# Fitting a helical minibinder to a MoaD/ThiS family protein

The surface that the binder covered ran across several strands of a bacterial MoaD/ThiS family protein and out onto its C-terminal tail. It combined exposed hydrophobic side chains with polar and charged neighbors. The 91-residue minibinder met it mainly with helices 1 and 2. Nothing here was made or assayed: all structures and binding effects are computed predictions.

Target sequence: MKVSVHAFANLRDYAPAGGGKFELALADGATVADLLTALRIPAAVEAVMLVNGRRADTATRLSSDDEVTLFPPMEGG

Starting binder: SAAREITDLMAELIHVIKPVKDYFNPVLDKLLTALAYFSRGGKRRRRVLLREAKKLMEEIYRKAKKYLSPKDARRVKRILDRVYELMKRLA

Here is the predicted structure of the unmutated complex.
Amino acid sequence: MKVSVHAFANLRDYAPAGGGKFELALADGATVADLLTALRIPAAVEAVMLVNGRRADTATRLSSDDEVTLFPPMEGG
Amino acid sequence: SAAREITDLMAELIHVIKPVKDYFNPVLDKLLTALAYFSRGGKRRRRVLLREAKKLMEEIYRKAKKYLSPKDARRVKRILDRVYELMKRLA
Repeated sequence: MKVSVHAFANLRDYAPAGGGKFELALADGATVADLLTALRIPAAVEAVMLVNGRRADTATRLSSDDEVTLFPPMEGG
Repeated sequence: SAAREITDLMAELIHVIKPVKDYFNPVLDKLLTALAYFSRGGKRRRRVLLREAKKLMEEIYRKAKKYLSPKDARRVKRILDRVYELMKRLA
């Protein structure tokens, strides 16, 4: 399956072409966790994850043509 | 916390603009970057970033008025005003 990804701020560093918007091929039944692994985003890098504009977590399953948005949370204190 | 609330508000903003998000991507990237760095400096740096964030929010609102319904543009305005108020508390 194929998903659209838009990475913002420091998460742009993990985009394959240097732009923040790209397509990513994943195995059928993949989750957001699988997406993060495919992009080589380390667990220490905090990300807010949206799927089709709705808040998601690493366990959220993805479907073909989903739009995934990644941006950093605002740090407290 | 104010920081967590700002993060949630930015997620809501992206949800509201979703149908036309591509028109916002450059200004949204700048605003999300400013927010991510907001807590990492001293008081002077936070004041600079607050002023920069205000300018970016004005640009976002102009785009919202252009590309969204009046109802959705008003929702964008309310979200941005709340983000600004919370940033002022943290500055």

Each variant was compared with the template, the best design up to that point. Residues belong to the binder unless identified as the target's.

## Variant 1

Together, A11->L, A36->G and R40->E were predicted to be very damaging. In helix 1, the larger L11 settled against target V48, L50, R55 and F71. In helix 2, however, G36 lost its contact with target P72, and the charge reversal removed R40's salt bridge to target E75. These losses may have outweighed the added packing.

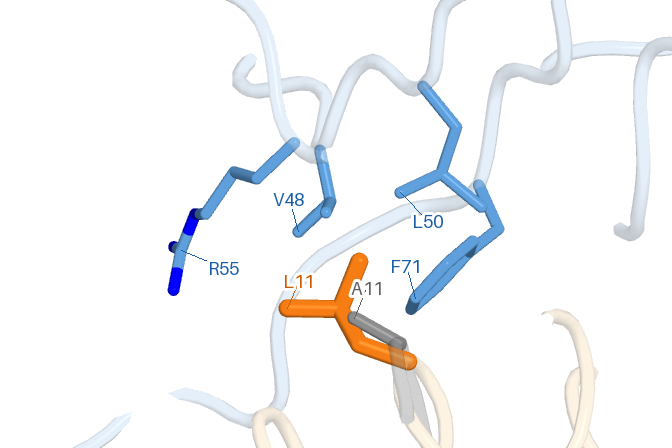
A11->L near target V48, L50, R55 and F71, with the old side chain gray, the new one orange and target residues blue. Here and below, any dashes link polar atoms that lie close in one sampled model; the text follows the consensus of the predictions, so the two can differ.

## Variant 2

N25->D, in helix 2, was predicted to be tolerated, with no clear gain. The asparagine had rested on target F8, whereas the aspartate hydrogen-bonded to target H6 and paired with target K21. This exchange of packing for polar contacts appeared roughly even, and the template was unchanged.

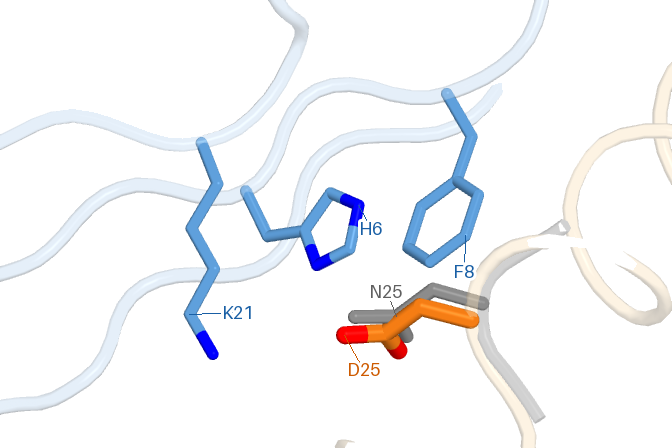
N25->D with target H6, F8 and K21.

## Variant 3

With I6->D, K21->Q and D22->F, predicted affinity fell sharply. D6 still touched target M74, but set a charge against a nonpolar side chain. Q21 gave up the lysine's hydrogen bond to target H6 and salt bridge to target E67, while F22 could not pair with target K21. T7 also lost its hydrogen bond to the target's tail. No single cause could be separated out.

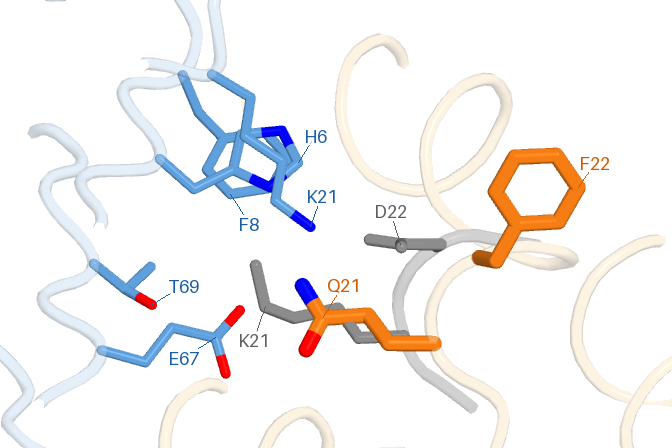
K21->Q and D22->F near target H6, F8, K21, E67 and T69.

## Variant 4

The helix 2 mutations N25->V, D29->W and F38->L were expected to hurt considerably. V25 only grazed target F8, while L38 stayed on target M74. W29 lay against target F8, R12 and G20, but lacked the aspartate's salt bridge to target R12 and hydrogen bond to the backbone of target A9. Aromatic bulk was probably a poor replacement for those bonds.

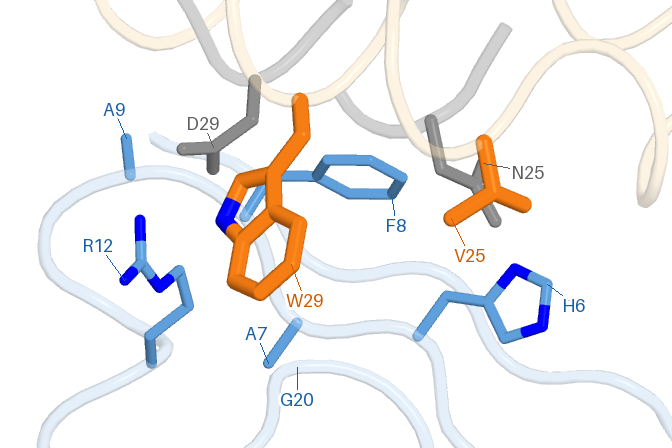
D29->W and N25->V near target H6, F8, A9, R12 and G20.

## Variant 5

A binder carrying D22->E, D29->I and T33->Y was far less likely to bind, by the model. It could not be placed reliably on the target, so its contacts offered no explanation. Isoleucine did remove the carboxylate that had engaged target A9 and R12, and tyrosine added bulk where T33 had skimmed target A9.

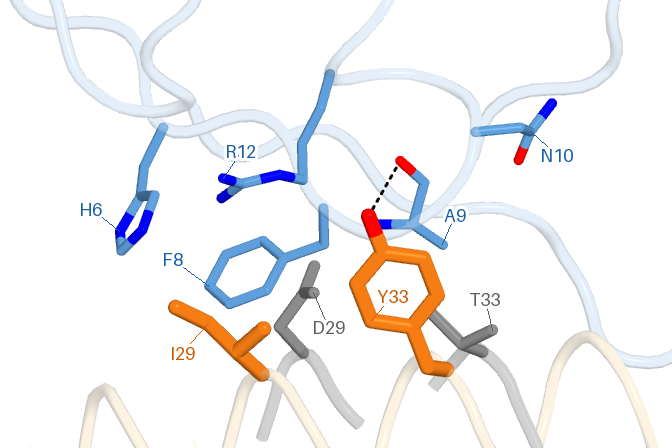
D29->I and T33->Y near target F8, A9 and R12.

## Variant 6

D22->S alone was predicted to impair binding. The short, neutral serine lost the salt bridge to target K21 and found no other lasting partner, and N25 slipped off target F8. The result suggested that the target's lysine favors an acidic partner on this part of helix 2.

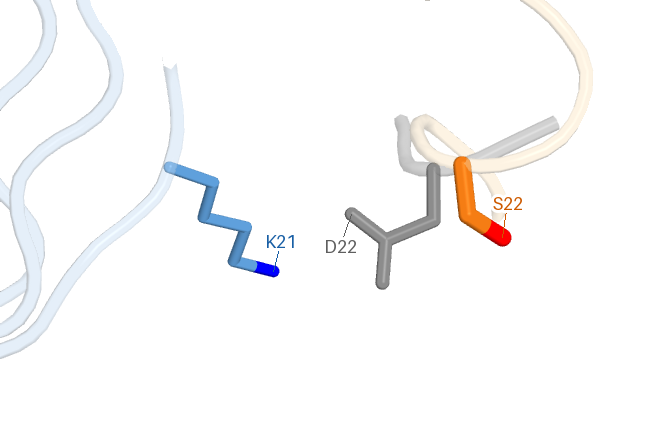
D22->S with target K21.

## Variant 7

A3->N, I14->A and L35->A caused a steep fall in predicted affinity. N3 gained a hydrogen bond to the backbone of target E75, and position 35 remained only marginally in touch with target M74. A14, however, scarcely reached the hydrophobic patch at target L50 and F71 that isoleucine had covered, a plausible source of the decline.

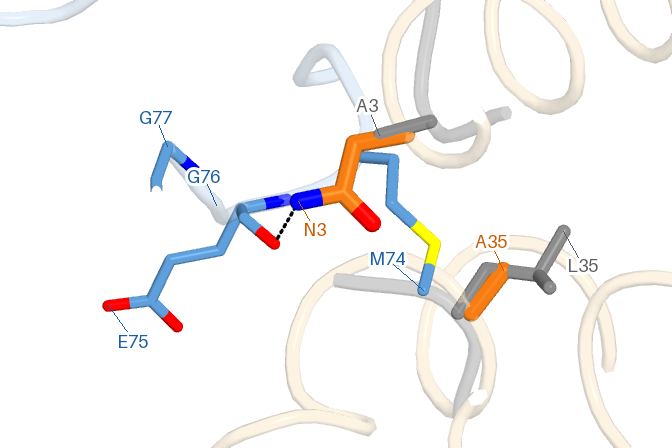
A3->N and L35->A beside target M74, E75, G76 and G77.

## Variant 8

Combining D8->M, K21->S and L32->F was predicted to impair binding severely. M8 lost the salt bridge to target R55, and S21 no longer bonded to target H6 or E67. F32 covered target F8 and F71, as leucine had, so the missing polar contacts seemed the likelier cause.

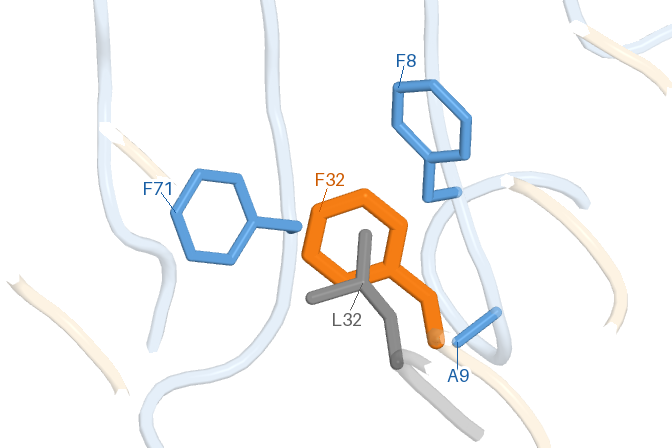
L32->F with target F8, A9 and F71.

## Variant 9

Predicted affinity hardly moved with I6->V, N25->G and T33->F, and the template was retained. V6 preserved the nonpolar contact with target M74. G25 largely withdrew from target F8, while F33 came to rest on target A9. Either these changes mattered little or their effects canceled.

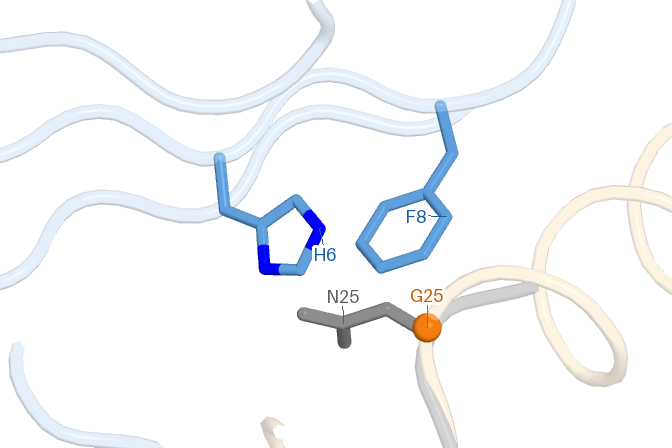
N25->G with target H6 and F8.

## Variant 10

L32->M, L35->M and L90->Q were predicted to be strongly damaging. M32 stayed on target F8 and F71, and M35 reached target M74, but the polar Q90 in helix 4 all but left that methionine. Helix 1 also lost several contacts, including H15's hydrogen bond to the backbone of target G53. The binder may have been seated less well overall.

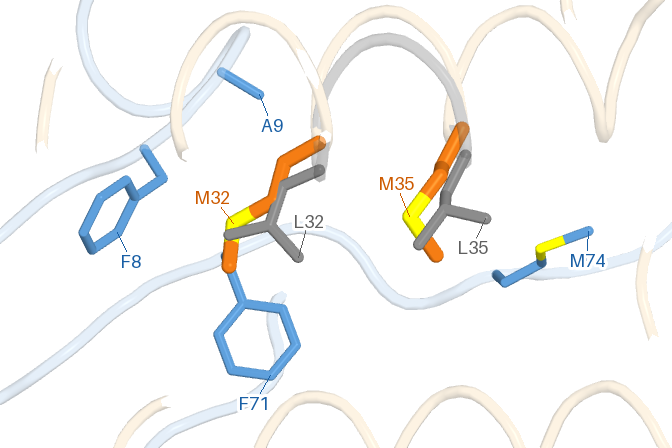
L32->M and L35->M near target F8, F71 and M74.

## Variant 11

The model made binding much less likely after I14->V, D22->Y and D29->L. No dependable arrangement of the complex emerged, leaving the cause uncertain. The mutations shortened a side chain that had covered target L50 and F71, and removed the acidic partners of target K21 and R12.

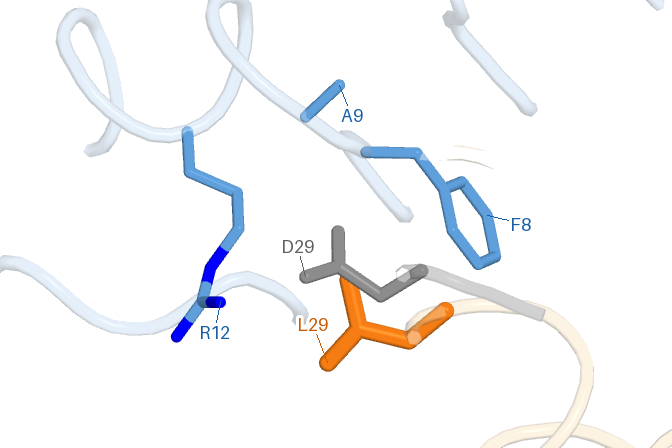
D29->L near target F8, A9 and R12.

## Variant 12

K18->L, in helix 1, was predicted to be advantageous. The lysine had leaned on target N52 without a steady salt bridge. Leucine lay against both N52 and G53 of that target loop, and nearby H15 gained contact with target R54. A compact, uncharged side chain probably fitted the loop better, and this variant became the template.

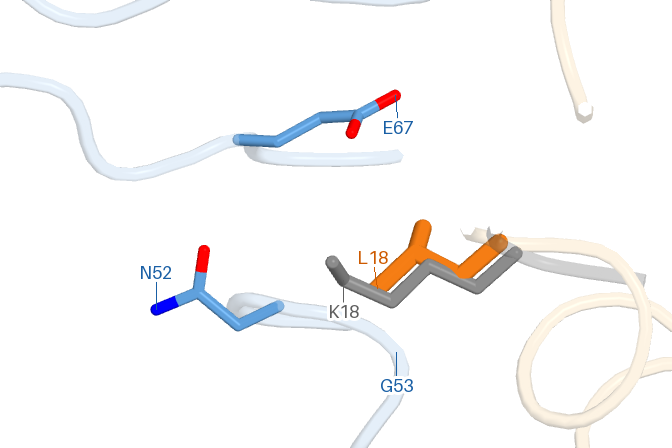
K18->L with target N52, G53 and E67.

## Variant 13

On the new template, A3->I was expected to hurt. Alanine, near the start of helix 1, already touched target M74 and G76, and isoleucine added target E75. The contacts did not explain the decline, although a branched hydrophobic side chain may be awkward beside an acidic residue.

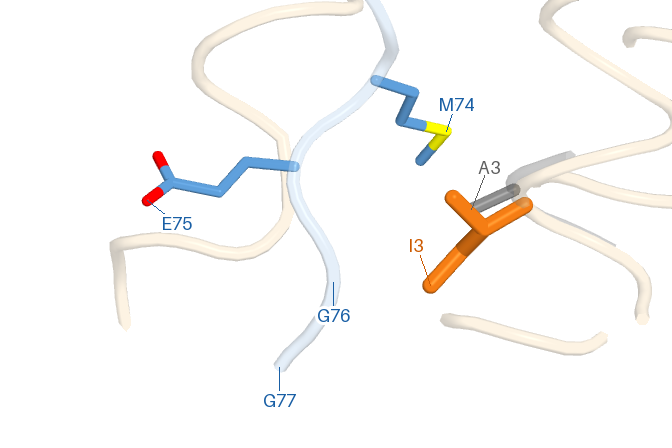
A3->I beside target M74, E75, G76 and G77.

## Variant 14

Predicted affinity fell with I14->G, N25->V and L28->V. Both valines touched target F8, but G14 lost target T69 and F71 and retained only a trace of contact with target L50. Glycine leaves such a patch uncovered and also tends to destabilize helices, so it was a reasonable suspect.

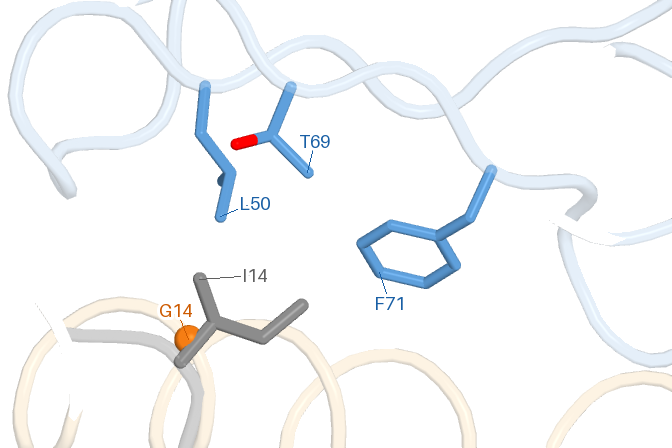
I14->G with target L50, T69 and F71.

## Variant 15

D22->E, N25->D and L32->F were together predicted to improve binding, and all were carried into the template. E22 made no lasting target contact, but D25 took over the salt bridge to target K21. D25 and D29 both hydrogen-bonded to target H6. F32 set an aromatic ring against target F8 and F71, although I14 lost contact with target T69 and F71.

N25->D had been neutral alone, and the other two mutations had appeared in variants with poor predictions. The gain could therefore be credited only to the combination, on a template containing L18.

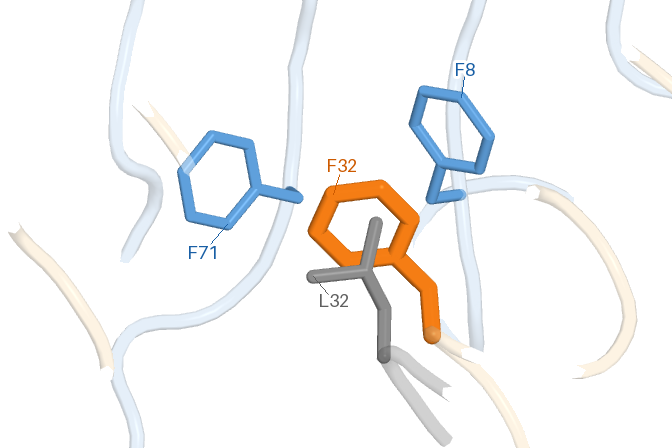
L32->F with target F8 and F71.

## Variant 16

L35->M was predicted to be tolerated, leaving affinity about level. Methionine touched target M74 more lightly than leucine had, and S39 lost its contact there too. These helix 2 contacts apparently contributed little, and the template kept L35.

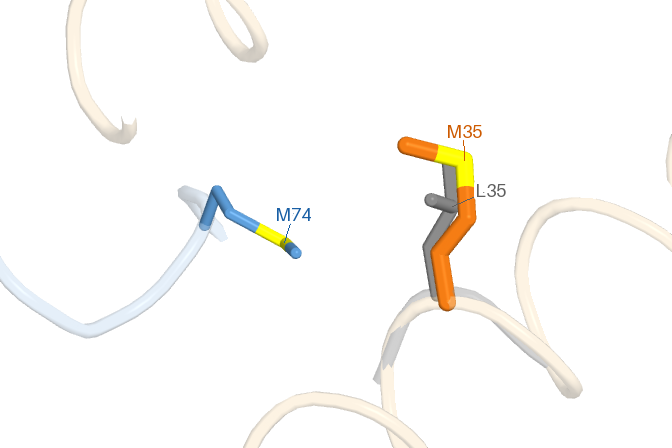
L35->M with target M74.

## The resulting design

Variant 15 was the best design overall, carrying K18->L, D22->E, N25->D and L32->F. Its interface was modelled with confidence, and it was predicted to bind far better than the starting binder.

Final binder: SAAREITDLMAELIHVILPVKEYFDPVLDKLFTALAYFSRGGKRRRRVLLREAKKLMEEIYRKAKKYLSPKDARRVKRILDRVYELMKRLA

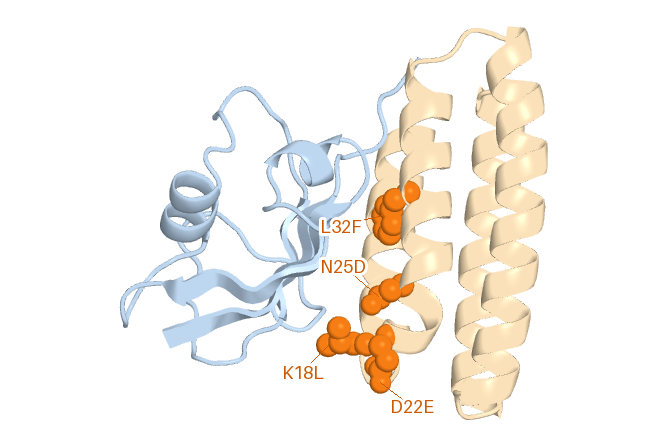
The final complex, with the target pale blue, the binder pale orange and the side chains that differ from the start as orange spheres.

## What the target asks of a binder

The predictions favored hydrophobic cover for target F8, L50 and F71, supplied by M10, A11, I14, L28 and F32. Every variant that shrank I14 fared worse, though each carried other mutations. At the tail, target M74 was surrounded by A3, I6, L35, F38 and S39, with T7 hydrogen-bonding to its backbone. Alanine was preferred to isoleucine at position 3, and leucine to lysine at position 18, the clearest gain from a single mutation.

Around this core, the favored design placed D8 opposite target R55, H15 at the backbone of target G53, and K21, D25 and D29 at target H6. Target K21 appeared to want an acidic partner, from either position 22 or 25. The predictions argued against leaving that lysine unpaired and, on evidence from combined mutations only, against replacing binder K21 or making position 29 hydrophobic. Added bulk was generally not favored where it came at the cost of hydrogen bonds and salt bridges.